Client: The target is a CesT family type III secretion system chaperone from Arsenophonus. What chemical problem does its site pose for my nanobody?

The target sequence is: MRDEFAAQLTLLYENIGLQLPINFNQIDFSIRVDGKFSVRLIEYPVGRLVLCTVLQTISQEKILELMKFNLINHQMHQPVLAISDDKQLVIWQGFTDMVFSEKNLIGRFDEFVQFSELMLEIIA

The starting nanobody is: EVQLVESGGGLVQPGRSLTLSCAASGFTFRYAEMGWYRQAPGKQRELVAAILDTDTWYADSVKGRFTISRDNAKNSIYLQMNSLRPEDTALYYCAAFDFFDVKRYWGQGTQVTVSS

Backbone model:
Amino acid sequence: MRDEFAAQLTLLYENIGLQLPINFNQIDFSIRVDGKFSVRLIEYPVGRLVLCTVLQTISQEKILELMKFNLINHQMHQPVLAISDDKQLVIWQGFTDMVFSEKNLIGRFDEFVQFSELMLEIIA
Amino acid sequence: EVQLVESGGGLVQPGRSLTLSCAASGFTFRYAEMGWYRQAPGKQRELVAAILDTDTWYADSVKGRFTISRDNAKNSIYLQMNSLRPEDTALYYCAAFDFFDVKRYWGQGTQVTVSS
Repeated sequence: MRDEFAAQLTLLYENIGLQLPINFNQIDFSIRVDGKFSVRLIEYPVGRLVLCTVLQTISQEKILELMKFNLINHQMHQPVLAISDDKQLVIWQGFTDMVFSEKNLIGRFDEFVQFSELMLEIIA
Repeated sequence: EVQLVESGGGLVQPGRSLTLSCAASGFTFRYAEMGWYRQAPGKQRELVAAILDTDTWYADSVKGRFTISRDNAKNSIYLQMNSLRPEDTALYYCAAFDFFDVKRYWGQGTQVTVSS
């Protein structure tokens, strides 16, 4: 199970041309996107990858606007919007079992980044 | 403030047992993934066991010997360590992943030494 998480990290880092950190047993890895935000690569629950971006605190008015993105849509892979205890906008996306092809993982990472960029623009 | 306080470490002979405890506070314990990590001198910290709700995970090196459990009423997790070996010697850390804060928290650690 954890070997799958390690393989997913390796695929992502290699495909985007980054060096996997020497301390492979680190729990929380991140990839910086164009100096705008970081995508955290979280093992949660153990053995599963979650992509997570934590952005700035947002107003209640913006929260109501953003809730529309959590509606049912025909792309069942859209990231989920949430608010942390610190009132920061959180964007996350988990992967189900068997989403373990190089092309699917990289594609989902790219889509997650694009969605996160859109959210950053909306709350700016 | 999040606090994780480990206890139960000590010096034991090979083949014996120990129970580690971790008391937690400062977050919503029921929804956190809790775990035990260990770090031996000169080695990297490694995950030993984890529990989310009732689902458990164990490192291959401890399967069948160690059992993690949680008690939501006491905000505590436990690690029952049986058939201890010298290679289990390490500083054992309690850890919590708080989903609502998207953060992992660590205790100070409790030493387990398995030696003749």

Consultant: The binder has to cover nonpolar surface while accommodating nearby charges. The target presents I27, I42, Y44, P45, V46 and V90 for packing, along with basic R40 and an acidic loop carrying D85 and D86. All structures and effects on binding here come from computational prediction, not laboratory measurement.

Client: Is the D98K variant a weaker or stronger partner for the target?

Consultant: Apparently neither, by prediction. In the binder's CDR3 loop, D98 sits near the like charge of target D85, and lysine turns that into a salt bridge. The contacts don't explain why this brings no benefit. The starting sequence remains the working design, against which the next candidate is judged.

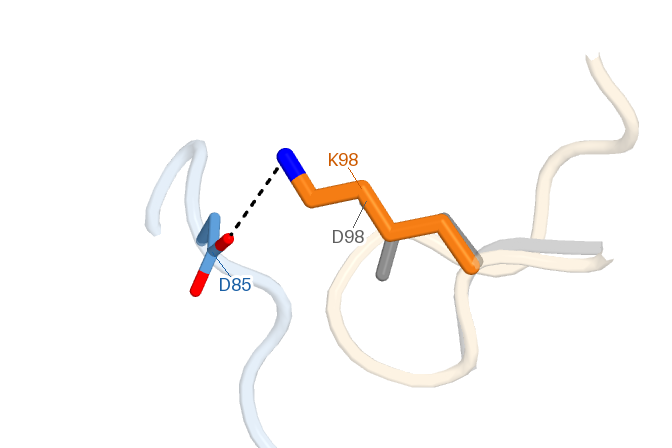
D98K is shown beside target D85, with the old side chain gray, the new one orange and the target's residues blue. These views use one predicted model apiece and draw its polar contacts as dashes; the text follows the consensus of the predictions, so the two can differ.

Client: Does F99V lose or gain affinity relative to the working design?

Consultant: It gains a great deal of predicted affinity. Both phenylalanine and valine at this CDR3 position rest against target Y44, so the contacts alone don't account for the gain. Possibly the smaller side chain fits beside the ring with less strain. F99V is carried forward.

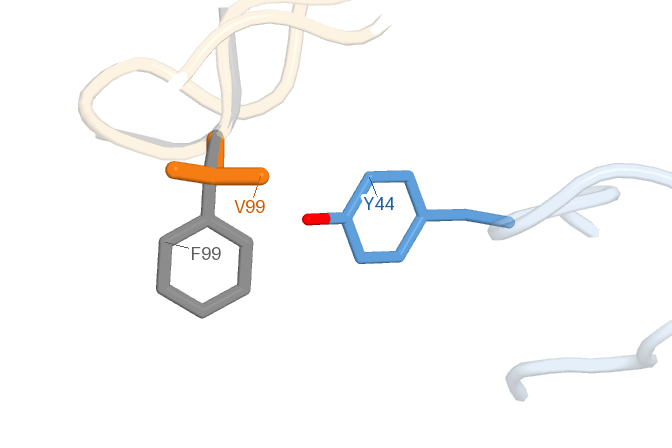
F99V is shown with target Y44.

Client: Which direction does affinity move with W57K?

Consultant: Nowhere; it is predicted to stay put. The CDR2 tryptophan lies against target R2 and V46. Lysine gives up R2 but still touches V46 and adds a hydrogen bond to its backbone, perhaps an even trade. The working design keeps W57.

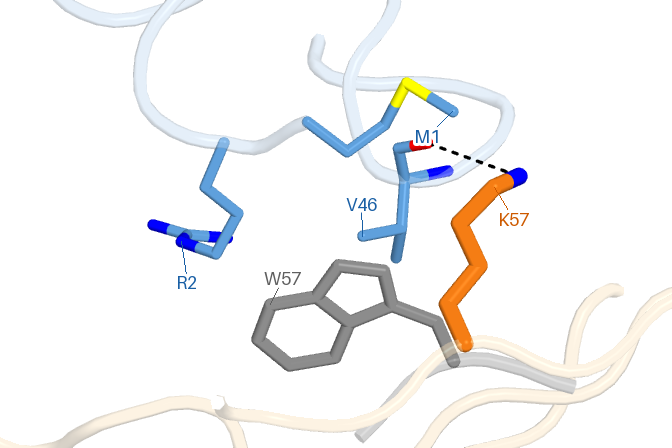
W57K is shown with target M1, R2 and V46.

Client: Does D101K make a weaker or stronger partner?

Consultant: Stronger, the prediction suggests. The CDR3 aspartate only grazes target S84 and D86. Lysine settles against target D85, and binder F100 gains packing there too. Replacing a negative charge with a positive one beside this acidic loop plausibly helps. D101K joins F99V in the working design.

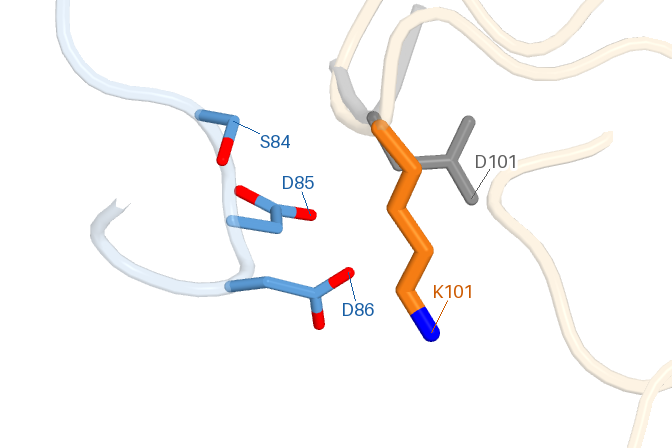
D101K is shown with target S84, D85 and D86.

Client: Is affinity lost or gained with F100M?

Consultant: Neither, as modelled. Methionine preserves both things this CDR3 phenylalanine does: it leans on target D85 and shares a backbone-to-backbone hydrogen bond with it. The aromatic ring therefore seems dispensable, but the substitution is not adopted.

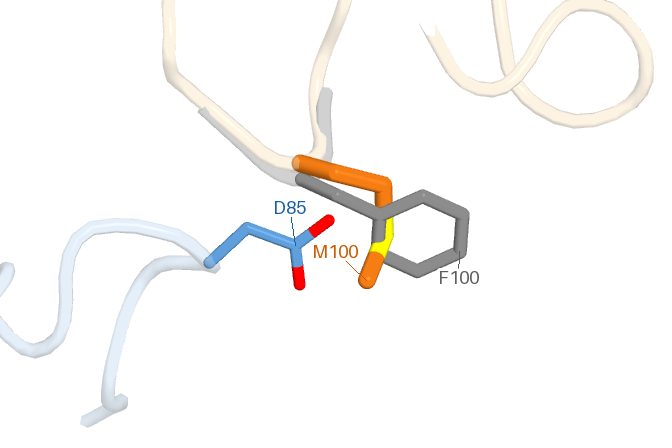
F100M is shown with target D85.

Client: Which way does K103G move affinity?

Consultant: The computed affinity holds about level. Glycine removes this CDR3 residue's salt bridge to target D86 and makes no lasting contact, while binder K101 loses its packing against target D85. Neither contact seems essential here. Salt bridges can contribute little overall, because water also stabilizes the separated charges. K103 stays.

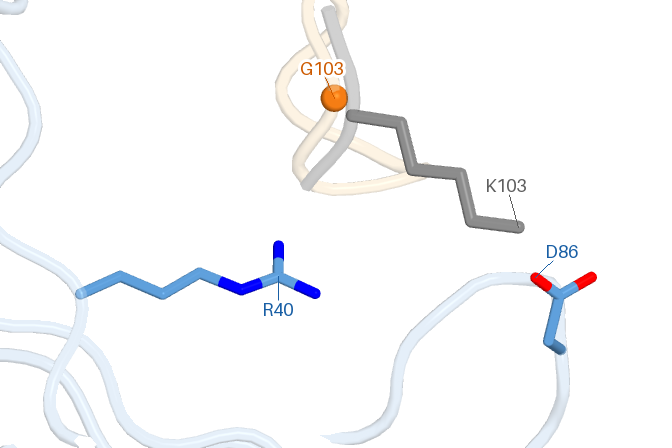
K103G is shown with target R40 and D86.

Client: Is the F100R candidate a weaker or stronger partner?

Consultant: Stronger, it appears from the prediction. Arginine retains the backbone hydrogen bond and packing with target D85 and adds a salt bridge to it. Elsewhere, binder K101 now pairs with target D86, and binder V102 reaches target C52. I infer that matching the acidic loop's charge here also seats CDR3 better. F100R enters the working design.

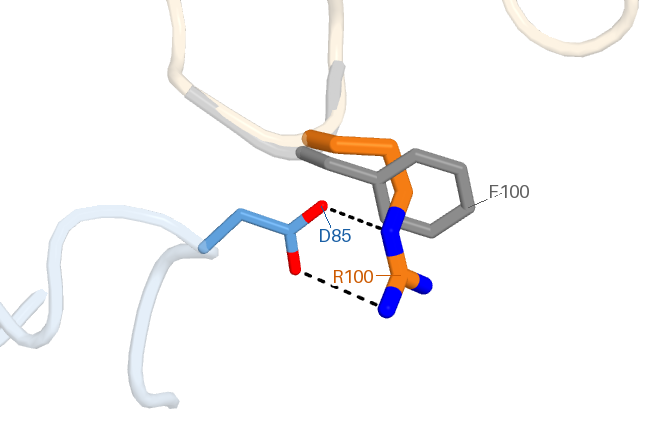
F100R is shown with target D85.

Client: Does the E33L candidate lose or gain affinity?

Consultant: It loses predicted affinity. In CDR1, E33 lies against target Y44 and P45 and hydrogen-bonds to the backbone of V46. Leucine keeps the packing, but its side chain cannot make that bond, which is the likely cost. Binder W57 also trades its contact with target R2 for one with P45. E33 stays.

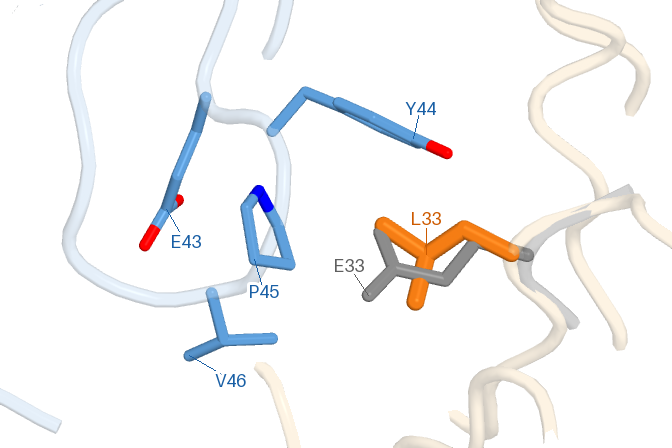
E33L is shown with target E43, Y44, P45 and V46.

Client: In which direction does R100Y take affinity?

Consultant: Downward, by prediction. Tyrosine keeps the backbone bond and packing with target D85, but the salt bridge goes, as does the contact between binder V102 and target C52. Taken with phenylalanine and methionine, this points to positive charge as arginine's advantage. R100 is retained.

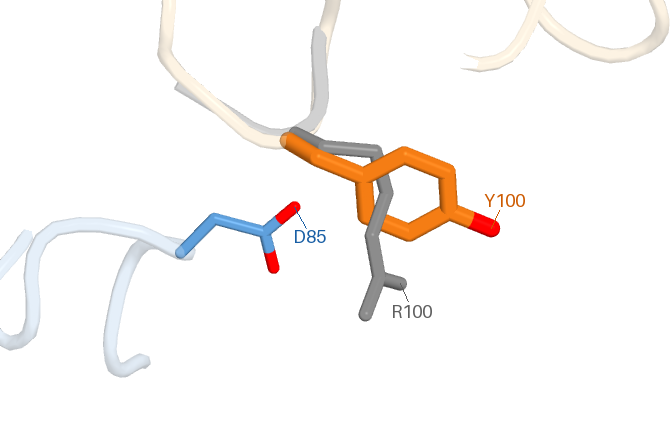
R100Y is shown with target D85.

Client: Is the nanobody a weaker or stronger partner with E33I?

Consultant: Far weaker, the prediction indicates. No reliable bound arrangement emerges, so I can't describe new contacts. Like leucine, isoleucine cannot replace glutamate's hydrogen bond to target V46, and its branching close to the backbone may add a problem of fit. The working design is unchanged.

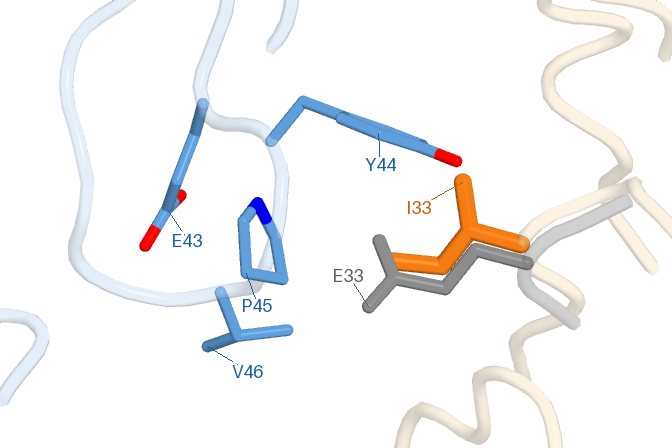
E33I is shown with target E43, Y44, P45 and V46.

Client: Does V102L bring a loss or a gain in affinity?

Consultant: A predicted loss. In CDR3, V102 nestles against target C52, V54 and V90 while its backbone hydrogen-bonds to target R40. Leucine keeps all of these except V54. Since both side chains are nonpolar, the patch probably suits valine's compact shape better. V102 stays.

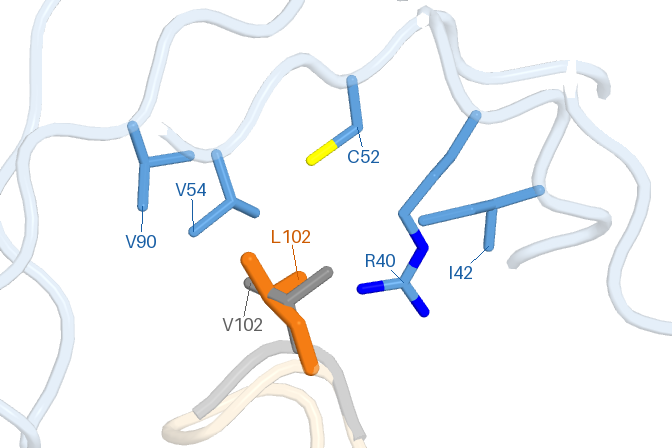
V102L is shown with target R40, I42, C52, V54 and V90.

Client: Where does affinity go with L52A?

Consultant: Downward, as computed. The binder's L52, in CDR2, covers target Y44 and P45, whereas alanine only brushes P45. Binder E33 loses its P45 contact as well. Alanine seems too short to fill this part of the interface, so leucine is kept.

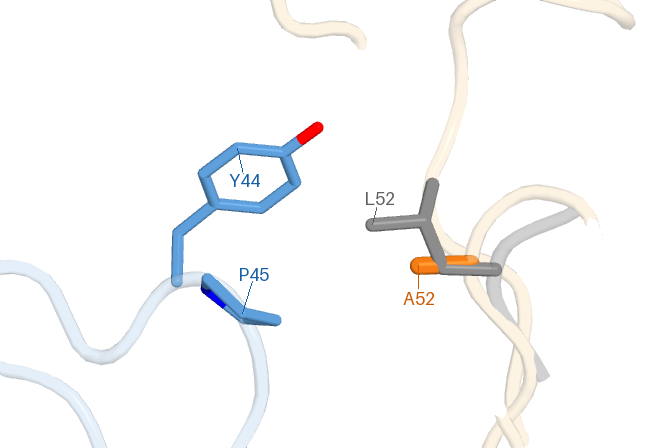
L52A is shown with target Y44 and P45.

Client: And is L52F a weaker or stronger partner?

Consultant: Much weaker, by prediction. Phenylalanine still meets target Y44 and P45, and binder Q44 gains a contact with target N23, so the contacts don't explain the drop. The rigid ring may be awkward to accommodate. With alanine also faring poorly, leucine looks the best match in size, and it stays.

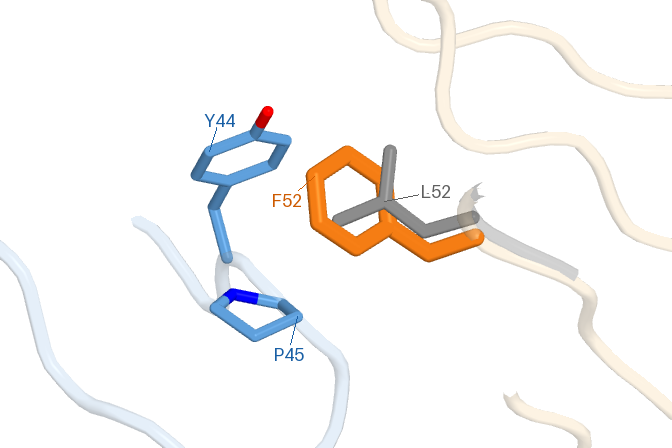
L52F is shown with target Y44 and P45.

Client: Does the V102D candidate lose or gain affinity?

Consultant: It is predicted to lose heavily, and it cannot be placed on the target with confidence. In valine's place, aspartate would press a charge against nonpolar target C52, V54 and V90. Stripping water from that charge is probably too costly. The working design keeps valine.

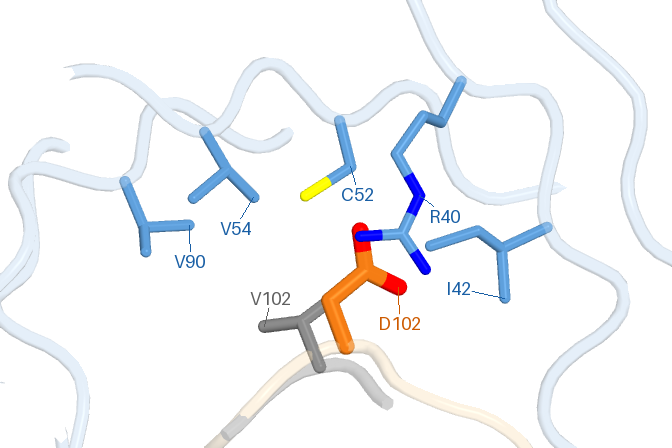
V102D, laid onto the earlier design's pose, is shown with target R40, I42, C52, V54 and V90.

Client: Which direction does affinity move with R104N?

Consultant: Downward, in the prediction. In the working design, this CDR3 arginine lies along target I27 and forms a salt bridge with target D28. The shorter, neutral asparagine keeps only the I27 contact, which suggests that the charge pair matters. R104 stays.

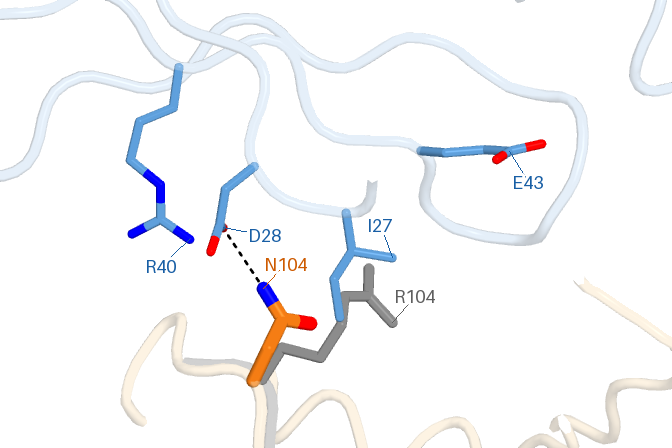
R104N is shown with target I27, D28, R40 and E43.

Client: Does K103R give a weaker or stronger partner?

Consultant: Apparently neither, as modelled. Arginine makes the same salt bridge to target D86 as lysine. Given that glycine is also tolerated, this position seems to ask little of its side chain. Lysine is retained.

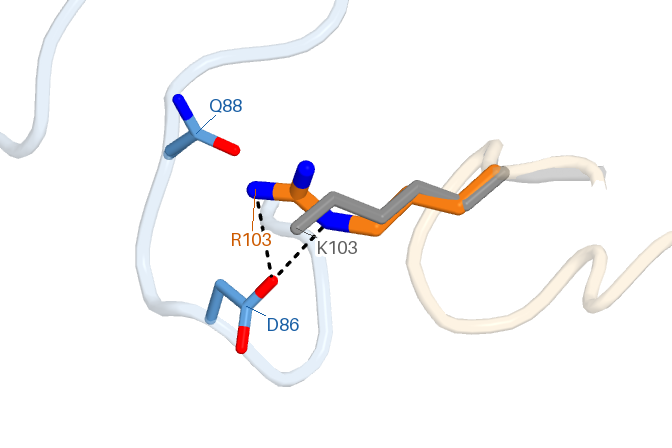
K103R is shown with target D86 and Q88.

Client: Is affinity lost or gained with Y31F?

Consultant: Neither gain nor loss is predicted. This CDR1 residue scarcely reaches target Y44 with either ring, so removing the hydroxyl presumably disturbs little. The working design keeps Y31.

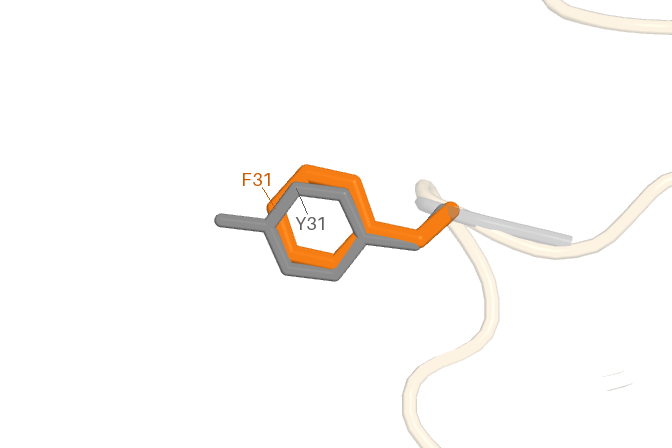
Y31F is shown, with no target residue close enough to be drawn.

Client: Which candidate is best overall?

Consultant: The one combining F99V, F100R and D101K. It is predicted to bind far better than the start, with a confidently modelled interface.

Its sequence is: EVQLVESGGGLVQPGRSLTLSCAASGFTFRYAEMGWYRQAPGKQRELVAAILDTDTWYADSVKGRFTISRDNAKNSIYLQMNSLRPEDTALYYCAAFDVRKVKRYWGQGTQVTVSS

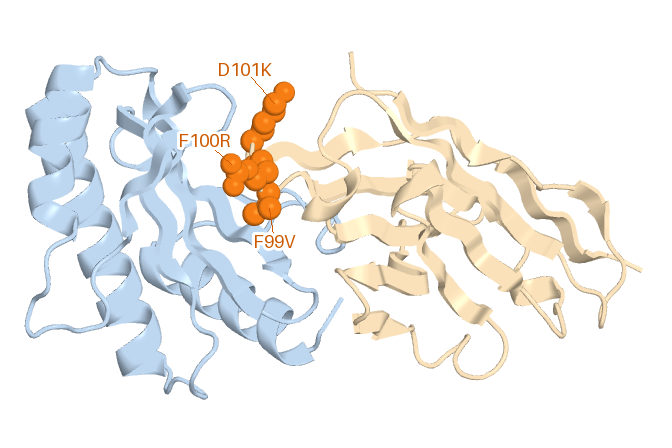
The whole final complex is shown with the target pale blue, the binder pale orange and the side chains that differ from the start as orange spheres.

Client: What does this target want from a binder?

Consultant: The predictions favor closely fitted nonpolar side chains: valine at binder position 99 against target Y44, leucine at 52 over target Y44 and P45, and valine at 102 against target C52, V54 and V90. They favor glutamate at 33, bonding to the target's V46 backbone. They also favor positive charge at 100 and 101, facing target D85 and D86, and at 104, facing target D28.

Not every salt bridge pays, however: binder positions 98 and 103 are indifferent to the substitutions tried, as are 31 and 57. Binder Y37 and W106 cover target I27, binder L47 meets target V46, and binder F97 meets target I42 and Y44, though no candidate tests their importance.

The predictions argue against aromatic bulk at binder positions 52 and 99, a very small residue at 52, a longer or acidic one at 102, nonpolar replacements at 33, an acid at 101, and neutral residues at 100 and 104.